# A nanobody against a Nocardioides CdiI immunity protein

A tryptophan, set in a helix just beyond a tyrosine-rich loop, is the most distinctive residue of this site on a CdiI immunity protein domain-containing protein from Nocardioides. The binder was a nanobody of 118 residues. The structures and outcomes here were all computed, so any change in binding is a prediction and was never measured.

Target sequence: MPHSDSRNGATQNLKHLIVAYFYEAWDEYEYSSWEEAVDDFVRRSPDMAPLVPSEIDTVLAEDQSDSELDDHLVSFGFSYSPPEGDRAWLLAVRDRIVEQRADA

Starting nanobody: QVQLVESGGGLVQAGGSLRLSCAASRSVIRRSPMGWYRQAPGKQRELVADITPDGSTNYADSVKGRFTIARDNAKNTAYLQMNSLKPEDTAVYYCNAKRGFGPGGNLWGQGTQVTVSS

Predicted starting complex, target first:
């Protein structure tokens, strides 16, 4: 039995961020940094962005090992390899979205 | 430290074959678009072939039908099979992976020399 209910329903907004902004796009990269991409997502997707922080927390809680997290992100088509590692990067994304929403 | 390590270059007669290998980390092989580039003396580096994580390939016109790019996730390696080699294929061949955004998002190997004698 696949884990579809925990992965597809609980993380659909995080998946959208990844598919739209961090998917493989050899010739389509428009941003100079991940921060720029996340900021544009927040601006363009005001109904989805507020849901992403809790979805990140869900993914990090479910995927206790780095290997499980890697498999999960790859299943979304994640093409970015953060130098700080996936876990630290996801926490940074969460924090950045929260900060921008608080400033609004 | 994520590194790309090329091997398999050397001297070969025209009409011969070589197989280049590019060893990478598990995450790079699984996530990153990868490619082979070459640079002949006095020339700009040019794309030879690339492959996406889902397996789609693209080739320079000068190598179509002679070169094949492939990815082996179990061995964390990308390959360039080079058949029907010509003296014009003589160059340093570089493996590349696109890891992230901007100019610092590309990984490059140190290169492997391929020399094709007539």
């Amino acid at each position: 039995m696949p884990h579809s209910d925990s992965r597809n329903g609980a993380t659909q907004n995080l998946k959208h961020l990844i598919v739209a902004y961090f998917y493989e796009a050899w010739d389509e990269y428009e941003y100079s940094s991940w921060e720029e991409a996340v900021d544009d997502f927040v601006r363009r997707s005001p109904d989805m962005a507020p849901l992403v922080p809790s979805e990140i927390d869900t993914v990090l809680a479910e995927d206790q090992s780095d290997s499980e997290l890697d498999d999960h992100l790859v299943s979304f088509g994640f093409s970015y390899s953060p130098p700080e590692g996936d876990r630290a990067w996801l926490l940074a994304v969460r924090d950045r979205i929260v900060e921008q929403r608080a400033d609004a | 430290q994520v590194q790309l390590v090329e091997s398999g270059g050397g001297l070969v007669q025209a009409g011969g074959s070589l197989r280049l290998s590019c060893a990478a980390s598990r995450s790079v092989i699984r996530r990153s678009p990868m490619g082979w580039y070459r640079q002949a003396p006095g020339k700009q580096r040019e794309l030879v072939a690339d492959i996406t994580p889902d397996g789609s390939t693209n080739y320079a016109d000068s190598v179509k039908g002679r070169f094949t790019i492939a990815r082996d996730n179990a061995k964390n390696t990308a390959y360039l099979q080079m058949n029907s080699l010509k003296p014009e294929d003589t160059a340093v061949y570089y493996c590349n992976a696109k890891r992230g955004f901007g100019p610092g998002g590309n990984l490059w190997g140190q290169g492997t020399q391929v020399t094709v004698s007539s």

Residues are numbered sequentially along each chain, with no antibody numbering scheme. Each round made one or more substitutions in the running best and was compared with it.

## The CDR3 and CDR1 loops

Round 1 changed R to Q at position 99 in CDR3. The starting design had no reliable pose, so the arginine had no partners that could be assigned. The variant ranked about the same and was not kept. It too lacked a settled pose, so removing this charge did not appear to be enough to place the nanobody.

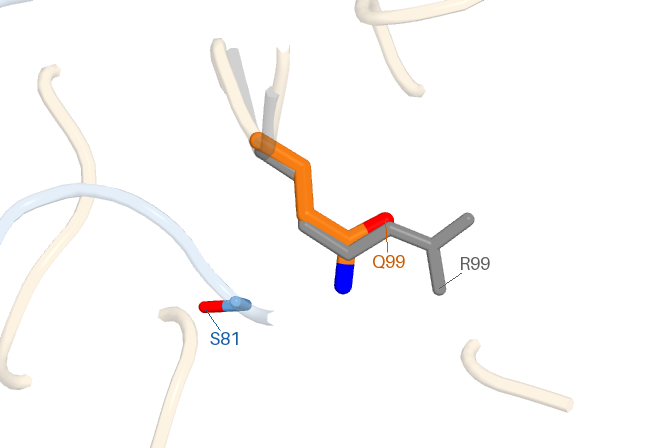
R to Q at position 99 near target S81, with the old side chain in gray, the new one in orange and target residues in blue. Here and below, any dashes link polar atoms that lie close in one sampled model; the text goes by what most predictions agree on, which may be fewer bonds.

Round 2 tried R to Y at position 31 in CDR1, where the arginine's contacts were likewise unknown. This design ranked lower. Exchanging a flexible cation for an aromatic ring left the pose uncertain, and there were no contacts from which to read a cause.

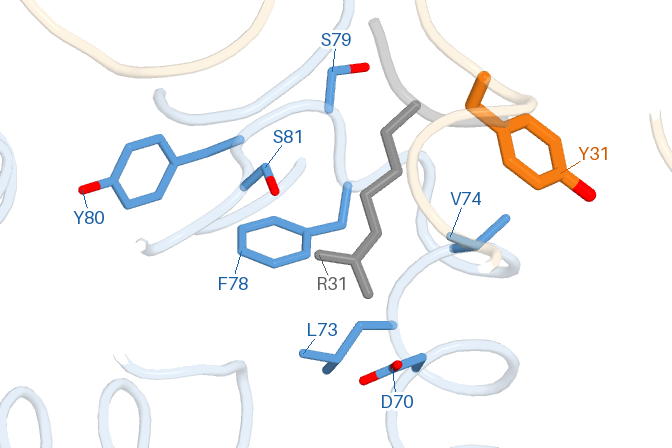
R to Y at position 31, with target D70, L73, V74 and F78 to S81.

In round 3 the substitution was R to I at position 30, the neighboring arginine, also without assigned partners. The isoleucine variant ranked lower, again with no dependable pose. Positive charge in CDR1 might have suited this acidic target, but that was only a guess.

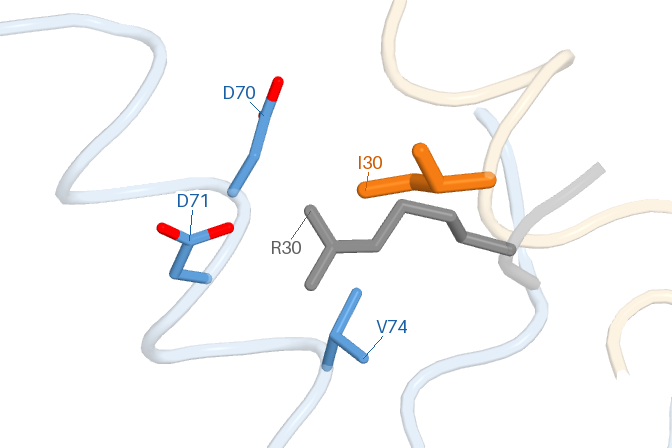
R to I at position 30, with target D70, D71 and V74.

Round 4 changed P to F at position 33, a CDR1 proline whose surroundings were equally undefined. The result ranked lower, and the starting design remained the running best. The ring may have been too bulky, though the model was too uncertain to show it.

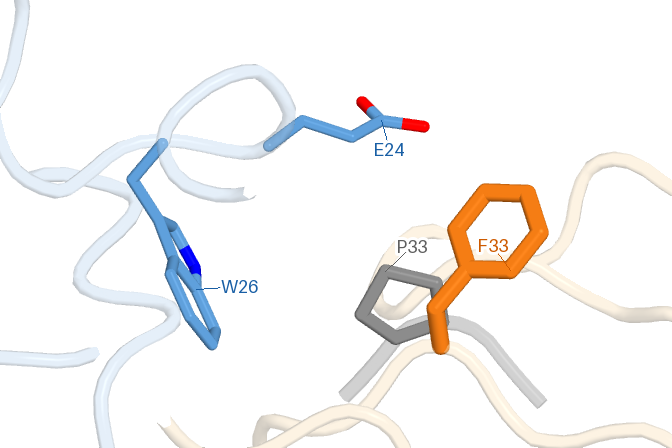
P to F at position 33, with target E24 and W26.

Round 5 combined three CDR3 substitutions: R to Q at position 99, G to L at position 100 and G to F at position 104. None of the old residues had known contacts. The combination ranked higher and became the running best.

There was now a pose to read. L100 lay against the target's F22, W26, Y29 and Y80, while Q99 grazed target S81 and F104 held no consistent contact. Leucine suits such an aromatic patch, and replacing glycines may also have stiffened the loop. Since the glutamine had done little alone, one or both glycine replacements probably mattered, but their shares could not be separated.

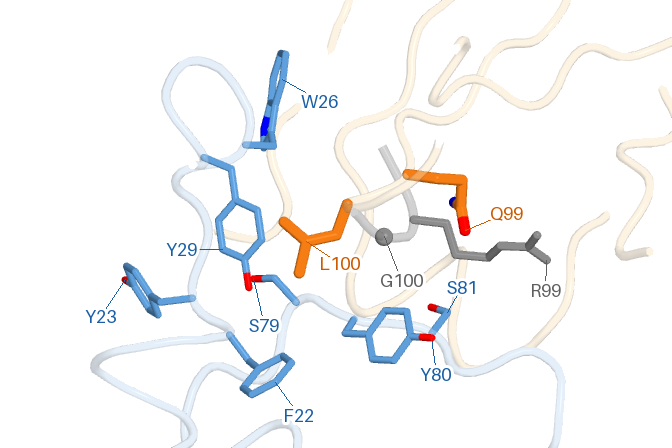
G to L at position 100 and R to Q at position 99, with target F22, Y23, W26, Y29 and S79 to S81.

Round 6 changed R to K at position 31. In the new pose, this arginine formed salt bridges with target D70 and D86, rested on F78 and S79, and hydrogen bonded to the backbone of Y80. With lysine the design ranked far lower, and the pose became unreliable. Charge alone was evidently insufficient. The likely reason is that arginine's broad guanidinium group can donate hydrogen bonds in several directions over a span that lysine's amine cannot cover.

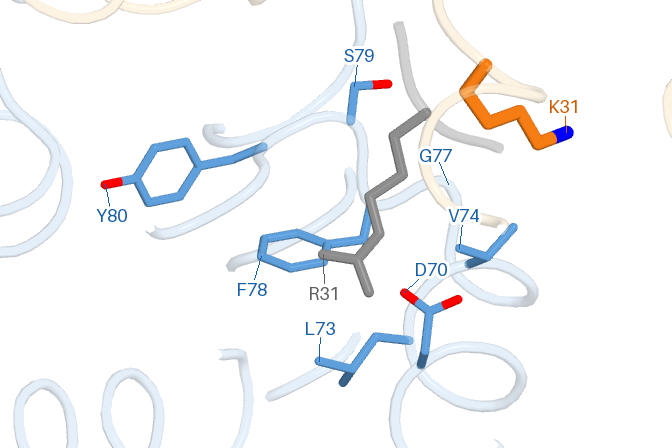
R to K at position 31, with target D70, L73, V74 and G77 to Y80.

## Around the target's E24

Round 7 moved to CDR2 with P to K at position 53, where the proline only brushed target E24. The lysine variant ranked higher and was carried forward. K53 lay along E24 and hydrogen bonded to it through its own backbone, with further hydrogen bonds to target S79 and the backbone of G77. Proline has neither a backbone NH nor a polar side chain, so the gain plausibly came from supplying donors and reach.

Elsewhere, the binder's S27 gained a hydrogen bond to target D70, P33 met E24, and F101 met target Y31. The binder's R26 lost its contacts with D70 and D71.

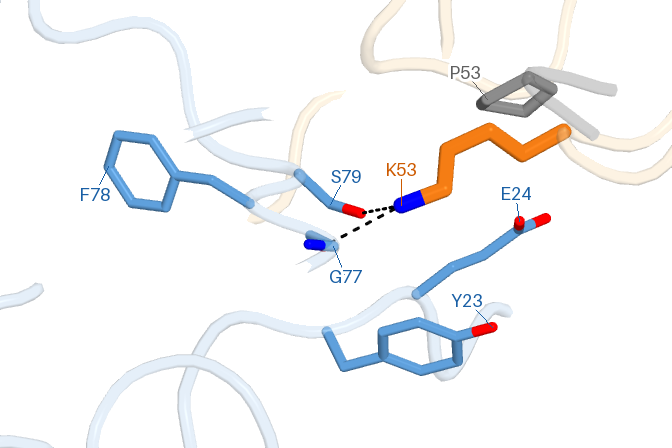
P to K at position 53, with target Y23, E24 and G77 to S79.

Round 8 tried P to V at position 33, where the proline now sat against target E24 and W26. This ranked higher too, and valine entered the running best. V33 kept only the E24 contact, but the binder's R31 gained a backbone hydrogen bond to target S79, and Q99 settled onto S79 and Y80. Hydrogen bonds were lost from the binder's S27 to D70 and S81, and from K53 to S79.

A compact side chain without proline's backbone constraint may have let CDR1 seat better. That would fit the lower rank of the bulky phenylalanine, although it had been tried before there was a clear pose.

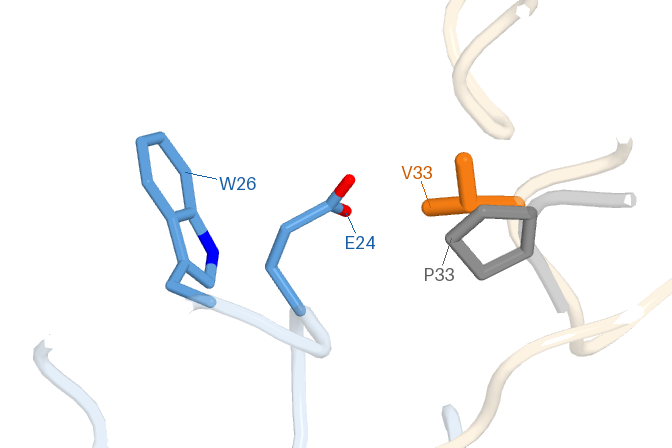
P to V at position 33, with target E24 and W26.

## The aromatic patch and the aspartates

Round 9 made three substitutions in CDR3: K to N at position 98, F to T at position 101 and G to V at position 102. K98 had no stable partner and G102 just reached target Y80, while F101 nestled among the target's F22, Y29, S32, S33, W34 and Y80. Together they ranked far lower and were dropped.

The pose shifted. T101 lay against target Y23 and W26 and hydrogen bonded to the backbone of Y23 and E24, V102 rested on F22 and Y80, and N98 remained unengaged. The binder's S27 and K53 gained hydrogen bonds, but R31 lost its bond to S79, K53 its bond to G77, and L100 its contact with Y29. Removing the ring from its aromatic pocket was a plausible cause, though no single substitution could be blamed.

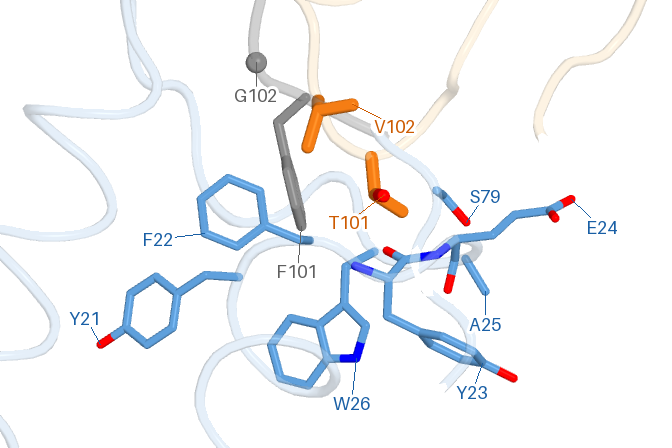
F to T at position 101 and G to V at position 102, with target Y21 to W26 and S79, and the old binder laid onto the new pose.

Round 10 changed R to W at position 31, where the arginine linked target D70 and D86, lay on F78 and hydrogen bonded with S79 and Y80. Tryptophan ranked far lower and left no trustworthy pose. An indole is flat and can donate a hydrogen bond, but it is bulky and uncharged. Taken with tyrosine and lysine, this suggested a need for both arginine's charge and its shape.

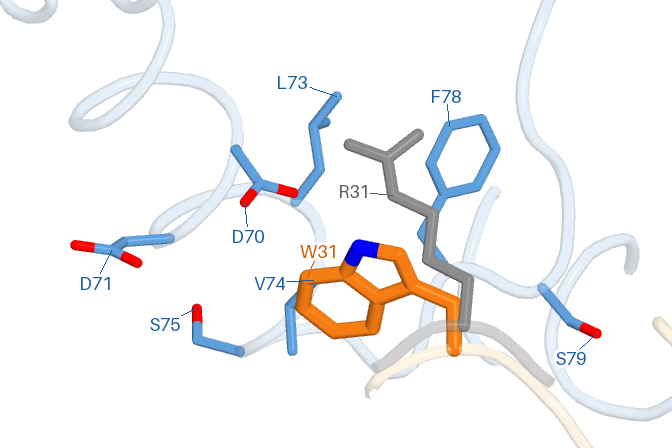
R to W at position 31, laid onto the earlier design's pose, with target D70, D71, L73 to S75, F78 and S79.

Round 11 made the substitution V to I at position 28, a CDR1 residue in glancing contact with target S81. The design ranked higher and became the running best. Isoleucine touched S81 just as lightly, so the contacts did not explain the improvement.

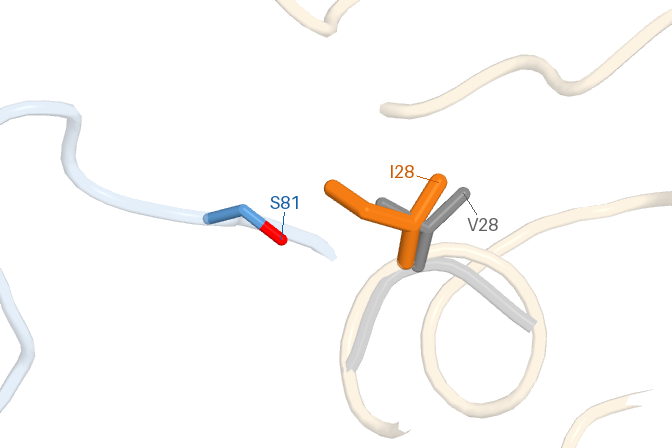
V to I at position 28, with target S81.

Round 12 changed all three loops, with R to V at position 31, T to N at position 52 and F to L at position 101. R31 had held the target's D70, D86 and F78 to Y80, T52 had leaned on E24, and F101 had filled the pocket by W34. This variant ranked far lower, with no secure pose. Losing the arginine could have been enough, given the earlier rounds, but the effects of the three were confounded.

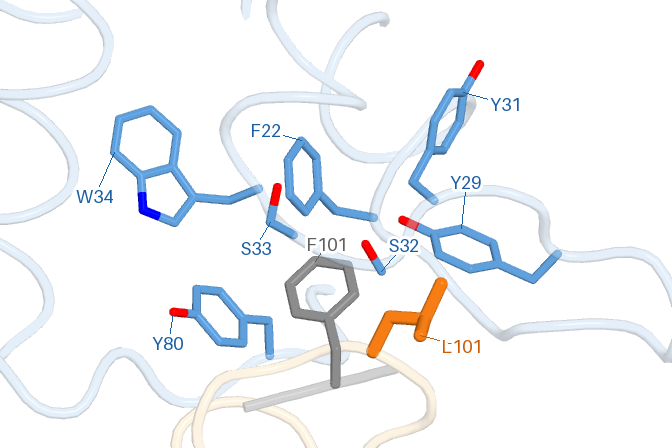
F to L at position 101, laid onto the earlier design's pose, with target F22, Y29, Y31 to W34 and Y80.

Round 13 tried R to Y at position 30. This arginine made salt bridges with target D70 and D71 and lay against V74. The tyrosine design ranked far lower, and its placement became uncertain. Like isoleucine before it, tyrosine could offer a nonpolar surface to V74 but no charge to the aspartates, which probably explained both results.

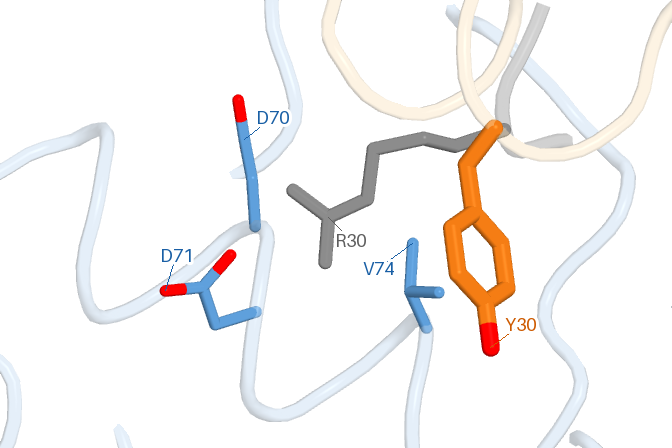
R to Y at position 30, with target D70, D71 and V74.

## CDR2 and the far side of CDR3

Round 14 took T to N at position 52 on its own, at the threonine that rested against target E24. It ranked far lower. N52 made no lasting contact, the binder's R31 lost its backbone hydrogen bond to target S79, and F101 came away from target Y29 and S32. The longer amide may have fitted poorly and disturbed the neighboring loops. This substitution could therefore also have accounted for much of the fall in round 12.

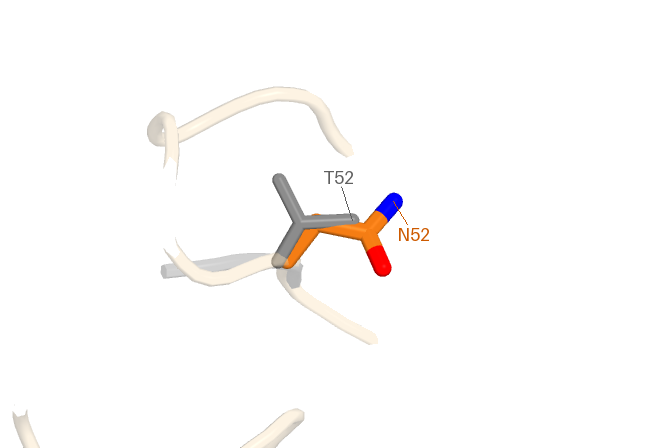
T to N at position 52, with the old binder laid onto the new pose and no target residue close enough to be drawn.

Round 15 changed F to W at position 104, whose ring had by then come to lie on target S81 and P83. The ranking was essentially unchanged, and phenylalanine stayed. W104 covered the same residues, while the binder's S27 gained a hydrogen bond to target D70 and R26 lost its salt bridge with D71. The larger ring apparently found nothing more to grip.

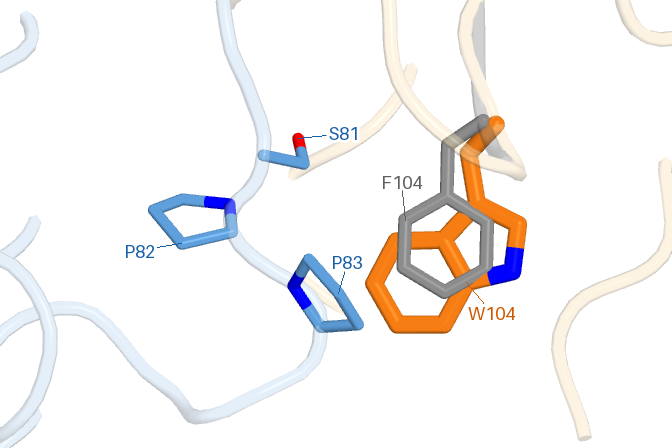
F to W at position 104, with target S81, P82 and P83.

Round 16 tried T to S at position 52, trimming the side chain that lay on target E24. Serine ranked level with the running best and was not adopted. It only skimmed E24, so threonine's methyl group seemed dispensable. Set beside the asparagine result, this suggested that a small hydroxyl side chain mattered more than close packing.

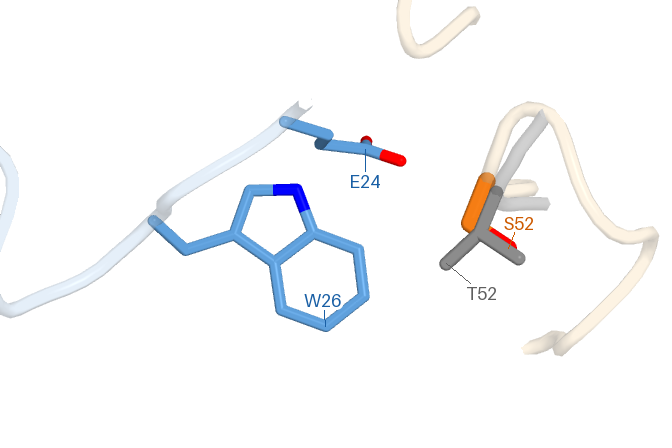
T to S at position 52, with target E24 and W26.

Round 17 changed F to Y at position 104, again at the ring over target S81 and P83. The variant ranked neither clearly higher nor lower, and the running best stood. Y104 kept those contacts, and the binder's S27 and R26 changed as they had with tryptophan. Any of these aromatic faces could probably lie on the proline.

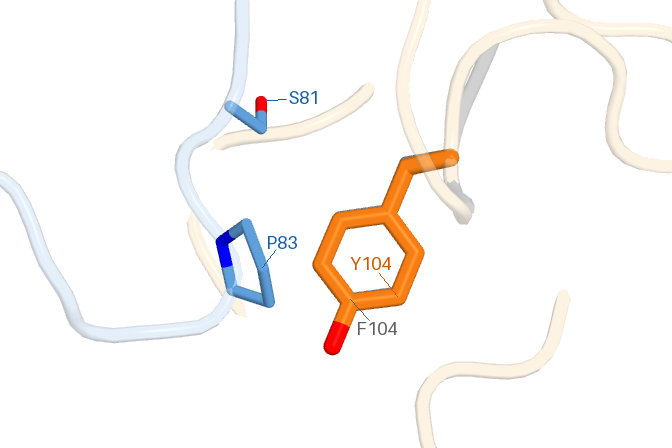
F to Y at position 104, with target S81 and P83.

## The whole interface

The best design overall came from round 11 and carried I28, V33, K53, Q99, L100 and F104. It ranked far higher than the start, although its predicted interface was only moderately confident.

Final nanobody: QVQLVESGGGLVQAGGSLRLSCAASRSIIRRSVMGWYRQAPGKQRELVADITKDGSTNYADSVKGRFTIARDNAKNTAYLQMNSLKPEDTAVYYCNAKQLFGPFGNLWGQGTQVTVSS

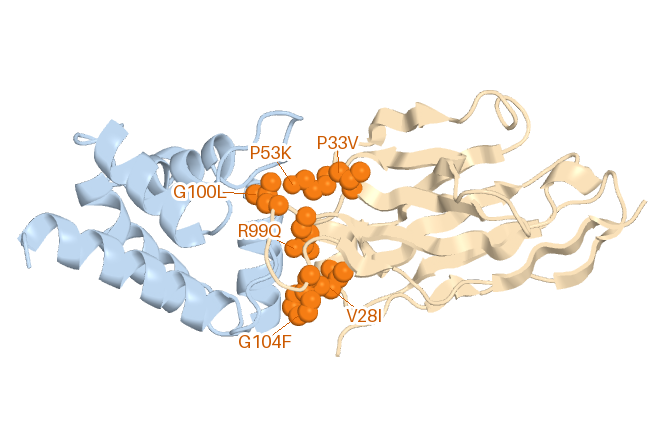
The whole final complex, with the target in pale blue, the binder in pale orange and the side chains that differ from the start as orange spheres.

The predictions favored arginines in CDR1 facing the target's aspartates: R30 at D70 and D71, and R31 at D70 and D86, with the binder's R26 adding contacts to S67 and D71. In CDR3 they favored hydrophobic side chains on the aromatic patch, with L100 on target F22 and Y29 and F101 reaching W34 and Y80, although neither position was tested alone. Q99 and the L100 backbone hydrogen bonded along target S79 to S81. P103 and an aromatic ring at position 104 covered target P83, with F, W and Y ranking alike.

Around target E24, the predictions preferred a compact valine at binder position 33, threonine or serine at 52, and lysine over proline at 53. Isoleucine was favored at 28 for no evident reason. They argued against replacing R30 or R31, even with lysine at 31, against asparagine at 52 and, more tentatively, against a bulky ring at 33 or giving up the ring at 101.